# Mutating a nanobody against a Legionellaceae DUF218 domain

The target is a DUF218 domain from Legionellaceae.

Target sequence: MENIILILGSYNNDHGELSHIAISRLMKGISDYKEHINSKILITGGCGDHFNRTDKPHTFYAKRFLMENKISRDDILGEVESTYTLEDALLAKEVIDKHSPEKIIIVTSDFHMSRVQFIFNSIFNNYQLQYSAATTCVSTEEYNVILSQEEKKLEAIKQKIKGYPNGIPCY

Starting nanobody, numbered sequentially along the chain: QVQLQESGGGLVQAGGSLRLSCAVSGITEIPKLAYWYRQAPGKQRELVAIITRRYTIYYADSAKGRFTISRDNTKNTVYLQMDNLKPEDTAVYYCNARLSSGSYWGQGTQVTVSS

All structures and outcomes here are computed predictions, not laboratory measurements.

## 1. Ile50Phe

The complex with the Ile50Phe binder is likely looser than with the reference, which for now is the starting nanobody. In CDR2, Ile50 rests against the target's Leu86 and Leu90. With phenylalanine, the model finds no reliable binding arrangement. Both side chains are hydrophobic, so the ring's size or shape may be at fault.

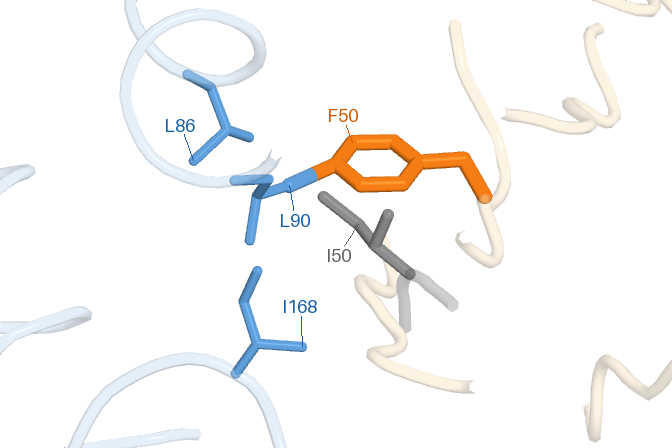
Ile50Phe near target Leu86, Leu90 and Ile168, with the old side chain gray, the new one orange and target residues blue. In every panel, a dashed line is a polar contact in that particular model; the text counts only contacts that most of the models share.

## 2. Leu33Ile, Tyr58Asn and Arg98Tyr

Against the reference, the variant with Leu33Ile, Tyr58Asn and Arg98Tyr loses on predicted affinity. Originally, Leu33 in CDR1 contacts target Glu87 and Leu91, and Tyr58 in CDR2 contacts target Leu90. Arg98 in CDR3 hydrogen-bonds to target Thr83 and forms a salt bridge with Glu87. The variant cannot be placed with confidence, and lost charge or altered packing could each contribute.

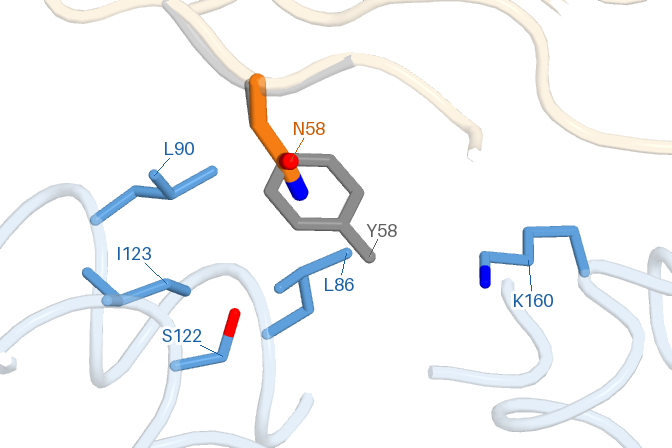
Tyr58Asn, overlaid on the reference pose, near target Leu86, Leu90 and Ile123.

## 3. Thr56Val

With Thr56Val, predicted affinity is greatly improved over the reference. Thr56 in CDR2 only grazes target Leu90 and Glu94, whereas valine settles against Lys93 and Glu94. The binder's Leu33 and Thr52 also gain contact with target Leu90. Exchanging a hydroxyl for a methyl probably suits the nonpolar stems of lysine and glutamate, which are charged only at their tips. This variant becomes the reference.

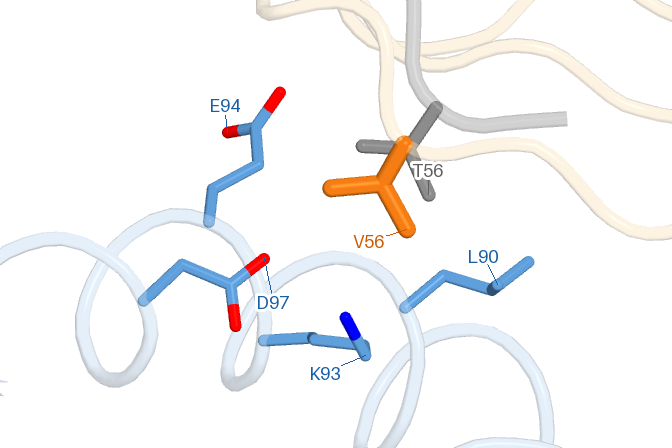
Thr56Val beside target Leu90, Lys93, Glu94 and Asp97.

## 4. Arg54Gln

Computed affinity after Arg54Gln stands about level with that of the reference. In CDR2, either residue lies against target Glu94 and hydrogen-bonds to it through the backbone. Glutamine also replaces a like-charge encounter with target Lys98 by a hydrogen bond. That looks helpful but brings no clear gain, so Arg54 stays.

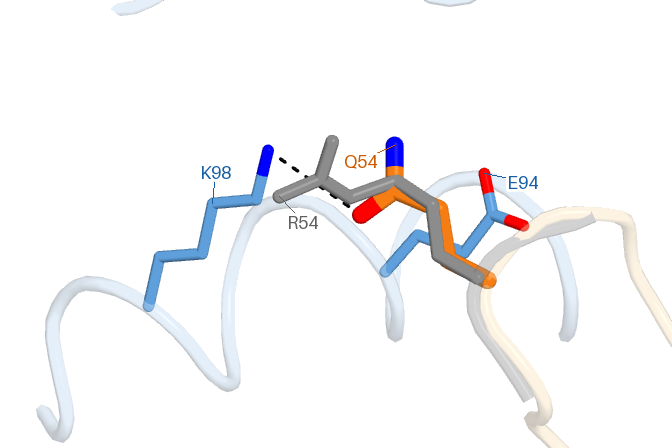
Arg54Gln beside target Glu94 and Lys98.

## 5. Tyr35Phe, Tyr55Trp and Arg98Phe

Per the model, combining Tyr35Phe, Tyr55Trp and Arg98Phe probably impairs recognition of the target severely. In the reference, Tyr35 in CDR1 only brushes target Tyr84 and Glu87, as Tyr55 in CDR2 does Glu94. No dependable complex emerges for the variant. Phenylalanine cannot reproduce Arg98's polar bonds to target Thr83 and Glu87, a plausible cause that is not tested alone.

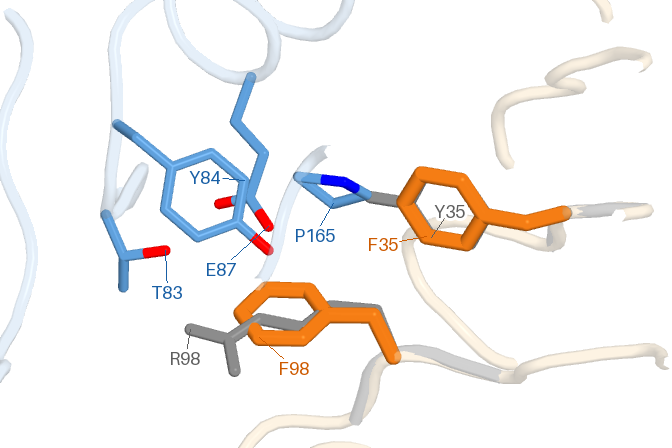
Arg98Phe and Tyr35Phe, overlaid on the reference pose, near target Thr83, Tyr84 and Glu87.

## 6. Lys32Tyr, Arg53His and Ser103Arg

The binder bearing Lys32Tyr, Arg53His and Ser103Arg likely forms a looser complex than the reference. In CDR1, Lys32 hydrogen-bonds to the backbone of target Glu81, while tyrosine both bonds to and leans on that residue. In CDR3, Arg103 reaches target Thr83 and Glu87, where serine had no lasting contact.

However, His53 in CDR2 loses the backbone hydrogen bond to target Glu94. The binder also shifts, bringing its Tyr58 onto target Leu90 and taking its Leu33 off. New polar contacts evidently do not guarantee a net gain.

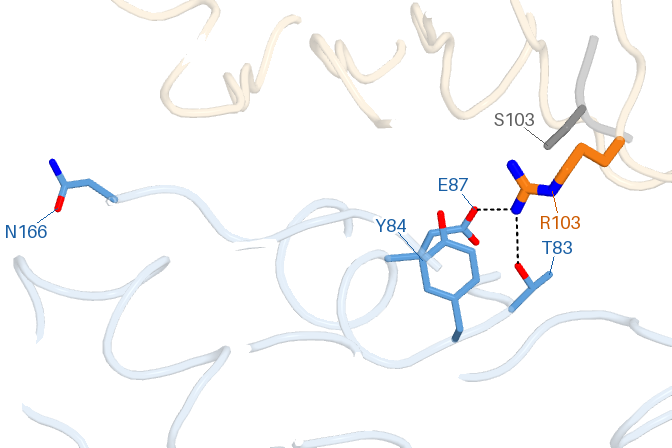
Ser103Arg near target Thr83, Tyr84, Glu87 and Asn166.

## 7. Thr52Glu, Arg98Ala and Ser103Tyr

Against the reference, the Thr52Glu, Arg98Ala and Ser103Tyr variant loses heavily on predicted affinity. Thr52 in CDR2 touches target Leu90 and hydrogen-bonds to Glu94. The variant's placement is uncertain, but Glu52 would put a negative charge beside that glutamate, while Ala98 cannot form the salt bridge to target Glu87. Both changes seem ill suited to an acidic surface.

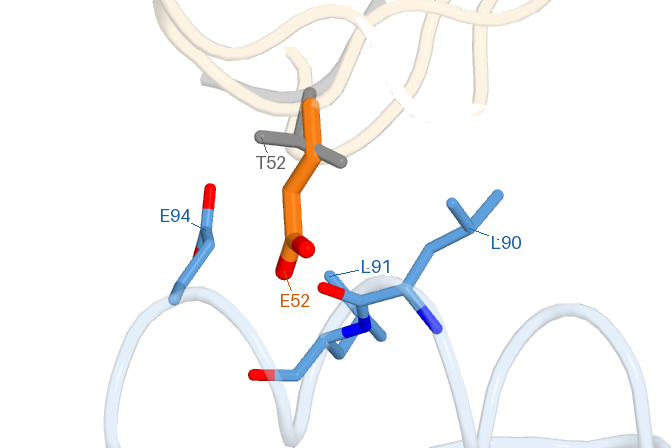
Thr52Glu, overlaid on the reference pose, near target Leu90, Leu91 and Glu94.

## 8. Lys32Leu, Tyr58Phe and Ser100Arg

With Lys32Leu, Tyr58Phe and Ser100Arg, modelled affinity is greatly improved over the reference. Tyr58 touches target Ile123 and hydrogen-bonds to Lys160. Lacking the hydroxyl, Phe58 nestles among target Leu90, Ile123 and Ile161. Leu32 gives up the bond to target Glu81's backbone, but Arg100 in CDR3 forms a salt bridge with Glu81, where serine made no consistent contact. The binder shifts, and its Arg98 trades a hydrogen bond with target Thr83 for one with Glu81's backbone.

Better hydrophobic burial and charge pairing may both help, though no mutation can take sole credit. All three join Thr56Val in the new reference.

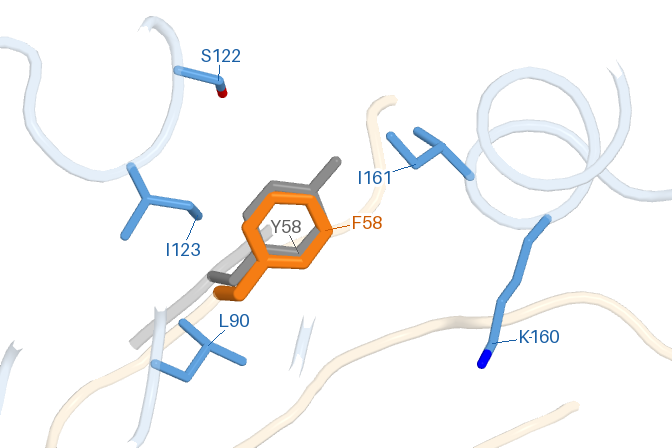
Tyr58Phe among target Leu90, Ile123, Lys160 and Ile161.

## 9. Tyr35Arg, Thr52Trp and Tyr55Arg

Predicted affinity after Tyr35Arg, Thr52Trp and Tyr55Arg stands far below that of the reference. There, Tyr35 hydrogen-bonds to target Tyr84 and Glu87, Thr52 fits against target Leu90, Leu91 and Glu94, and Tyr55 is peripheral. The model cannot settle on a complex for the variant. Tryptophan may overfill threonine's space, and arginine may fail to replace Tyr35's bonds.

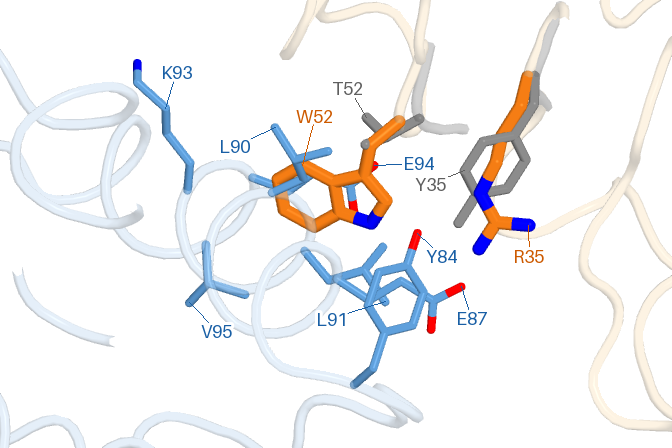
Thr52Trp and Tyr35Arg, overlaid on the reference pose, near target Tyr84, Glu87, Leu90, Leu91 and Glu94.

## 10. Leu33Arg

Per the model, Leu33Arg probably leaves recognition of the target far poorer than with the reference. Leu33 lies against target Glu87 and Leu91, and arginine yields no trustworthy placement. Despite the nearby glutamate, this site seems to need compact nonpolar packing more than a long, charged side chain.

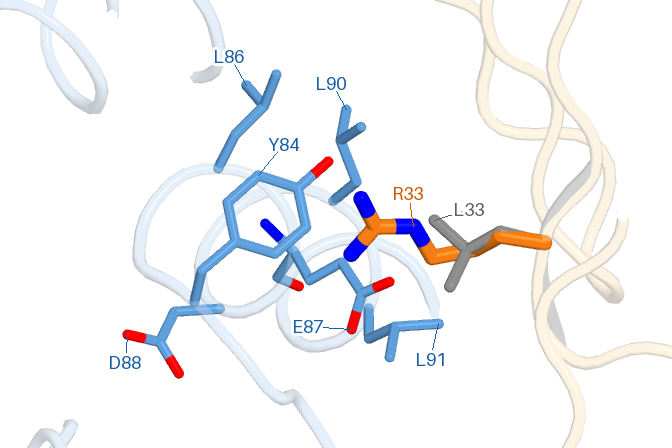
Leu33Arg, overlaid on the reference pose, near target Glu87, Asp88, Leu90 and Leu91.

## 11. Phe58Val, Arg98Lys and Arg100Tyr

The complex carrying Phe58Val, Arg98Lys and Arg100Tyr is likely much looser than the reference complex, and its geometry is unresolved. Valine is probably too short to cover Phe58's hydrophobic patch, and tyrosine cannot keep Arg100's salt bridge to target Glu81. Lysine preserves Arg98's charge but perhaps not its hydrogen-bond geometry. Their separate costs are unknown.

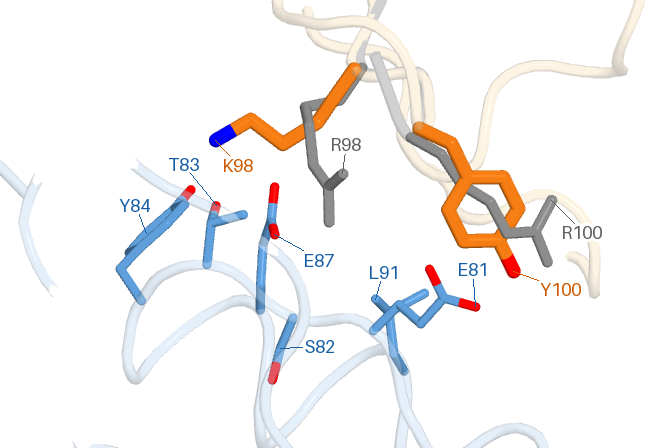
Arg98Lys and Arg100Tyr, overlaid on the reference pose, near target Glu81, Thr83 and Glu87.

## 12. Arg54Glu

Against the reference, the Arg54Glu variant loses by a wide margin on predicted affinity. Glu54 keeps the packing and backbone bond with target Glu94 and removes the like-charge pairing with Lys98. The binder shifts, and its Asp61 meets target Lys160. These contacts do not explain the loss, although repulsion from target Glu94 is a possibility.

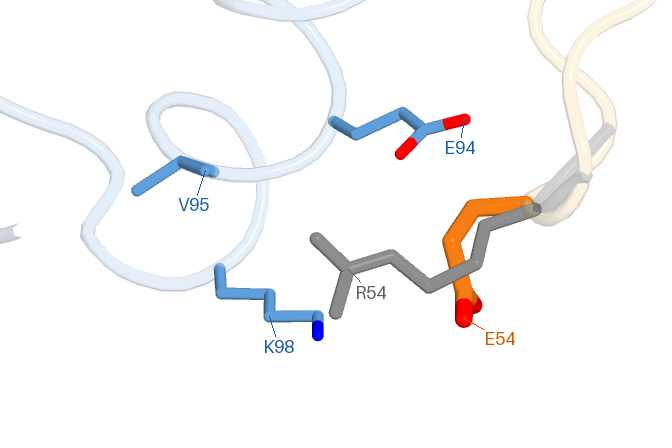
Arg54Glu beside target Glu94, Val95 and Lys98.

## 13. Phe58Ile

With Phe58Ile, expected affinity is diminished versus the reference. Isoleucine still touches target Leu90 but misses Ile123 and Ile161, and a new contact between binder Tyr35 and target Pro169 does not compensate. This single mutation suggests that position 58 needs reach as well as hydrophobicity.

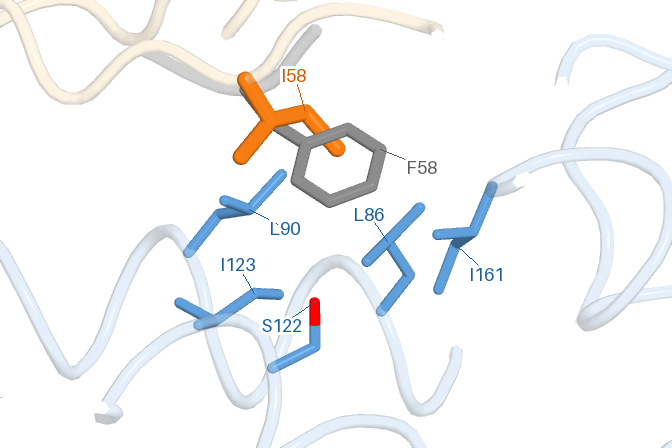
Phe58Ile near target Leu86, Leu90, Ile123 and Ile161.

## 14. Ile50Val, Thr52Ser and Phe58Met

Computed affinity after Ile50Val, Thr52Ser and Phe58Met stands far below that of the reference. Val50 loses target Leu86. Ser52 keeps its bond to target Glu94 but loses Leu90 and Leu91, and Met58 exchanges target Leu90 for Leu86. Binder Tyr35 also loses its bond to target Tyr84. Each mutation is conservative, yet together they appear to thin the hydrophobic center of the interface.

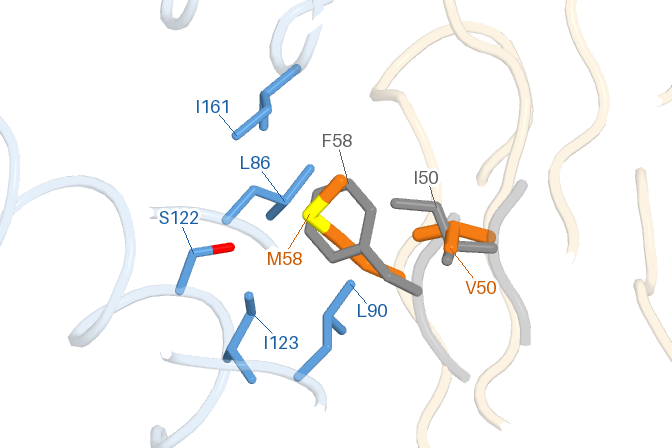
Phe58Met and Ile50Val near target Leu86, Leu90, Ile123 and Ile161.

## 15. Leu33Val, Phe58Tyr and Arg100Gly

Per the model, Leu33Val, Phe58Tyr and Arg100Gly together probably impair recognition relative to the reference. Val33 keeps leucine's partners, Tyr58 trades target Ile161 for Leu86, and Gly100 gives up the salt bridge to target Glu81. The binder shifts and gains contacts, including a backbone bond from framework Arg45 to target Gly163, but these apparently fail to offset the losses.

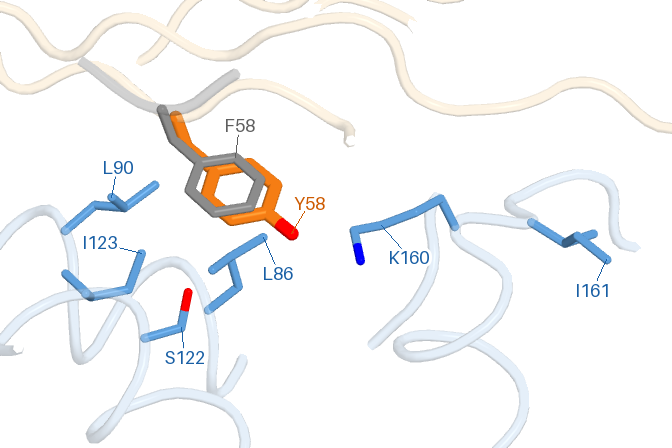
Phe58Tyr near target Leu86, Leu90, Ile123 and Ile161.

## 16. Leu33Val, Ile50Arg and Arg54His

The binder bearing Leu33Val, Ile50Arg and Arg54His likely forms a far looser complex than the reference. Its contacts cannot be modelled reliably. Ile50Arg is a reasonable suspect, since it would press a charge against target Leu86 and Leu90, but the other two mutations may contribute.

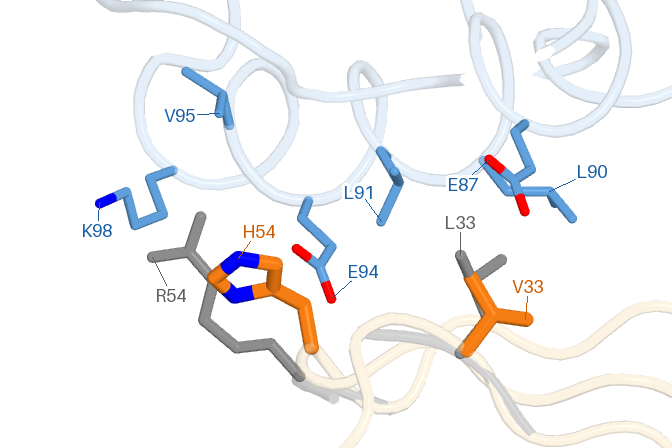
Arg54His and Leu33Val, overlaid on the reference pose, near target Glu87, Leu91, Glu94 and Lys98.

## 17. Arg54Thr

Against the reference, the Arg54Thr variant roughly ties on predicted affinity. Threonine retains the packing and backbone bond with target Glu94, adds a side-chain hydrogen bond to it, and removes the positive charge near target Lys98. As with glutamine, a neutral polar replacement is tolerated without clear benefit, so Arg54 stays.

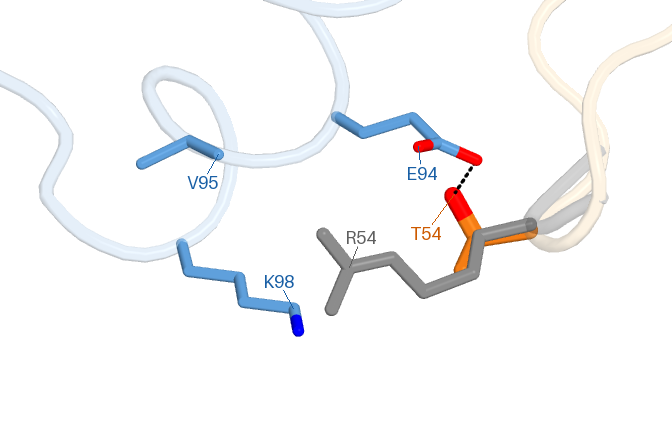
Arg54Thr beside target Glu94, Val95 and Lys98.

## What this target wants from a binder

The best design is variant 8, which carries Lys32Leu, Thr56Val, Tyr58Phe and Ser100Arg and is predicted to bind far better than the starting nanobody.

Final sequence: QVQLQESGGGLVQAGGSLRLSCAVSGITEIPLLAYWYRQAPGKQRELVAIITRRYVIFYADSAKGRFTISRDNTKNTVYLQMDNLKPEDTAVYYCNARLRSGSYWGQGTQVTVSS

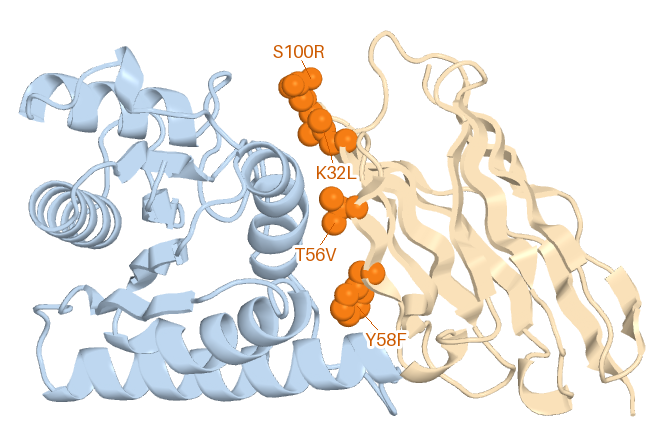
The final complex, with the target pale blue, the binder pale orange and side chains that differ from the start as orange spheres.

The predictions favor a closely fitted hydrophobic center. Binder Leu33, Ile50 and Thr52 cover the target helix bearing Leu86, Leu90 and Leu91, while phenylalanine at 58 reaches across to target Ile123 and Ile161. Valine at 56, the only mutation that helps on its own, adds a small nonpolar surface against target Lys93 and Glu94.

Around that center, they favor partners for the target's glutamates: arginines at 98 and 100 for Glu87 and Glu81, tyrosine at 35 for Glu87 and nearby Tyr84, and the Thr52 hydroxyl and backbone of residues 53 and 54 for Glu94. Position 54 accepts arginine, glutamine or threonine.

Single mutations argue against glutamate at 54, arginine at 33, phenylalanine at 50 and the shorter isoleucine at 58. With less certainty, the combined variants argue against replacing either CDR3 arginine, putting bulk or negative charge at 52, or trimming several central side chains at once.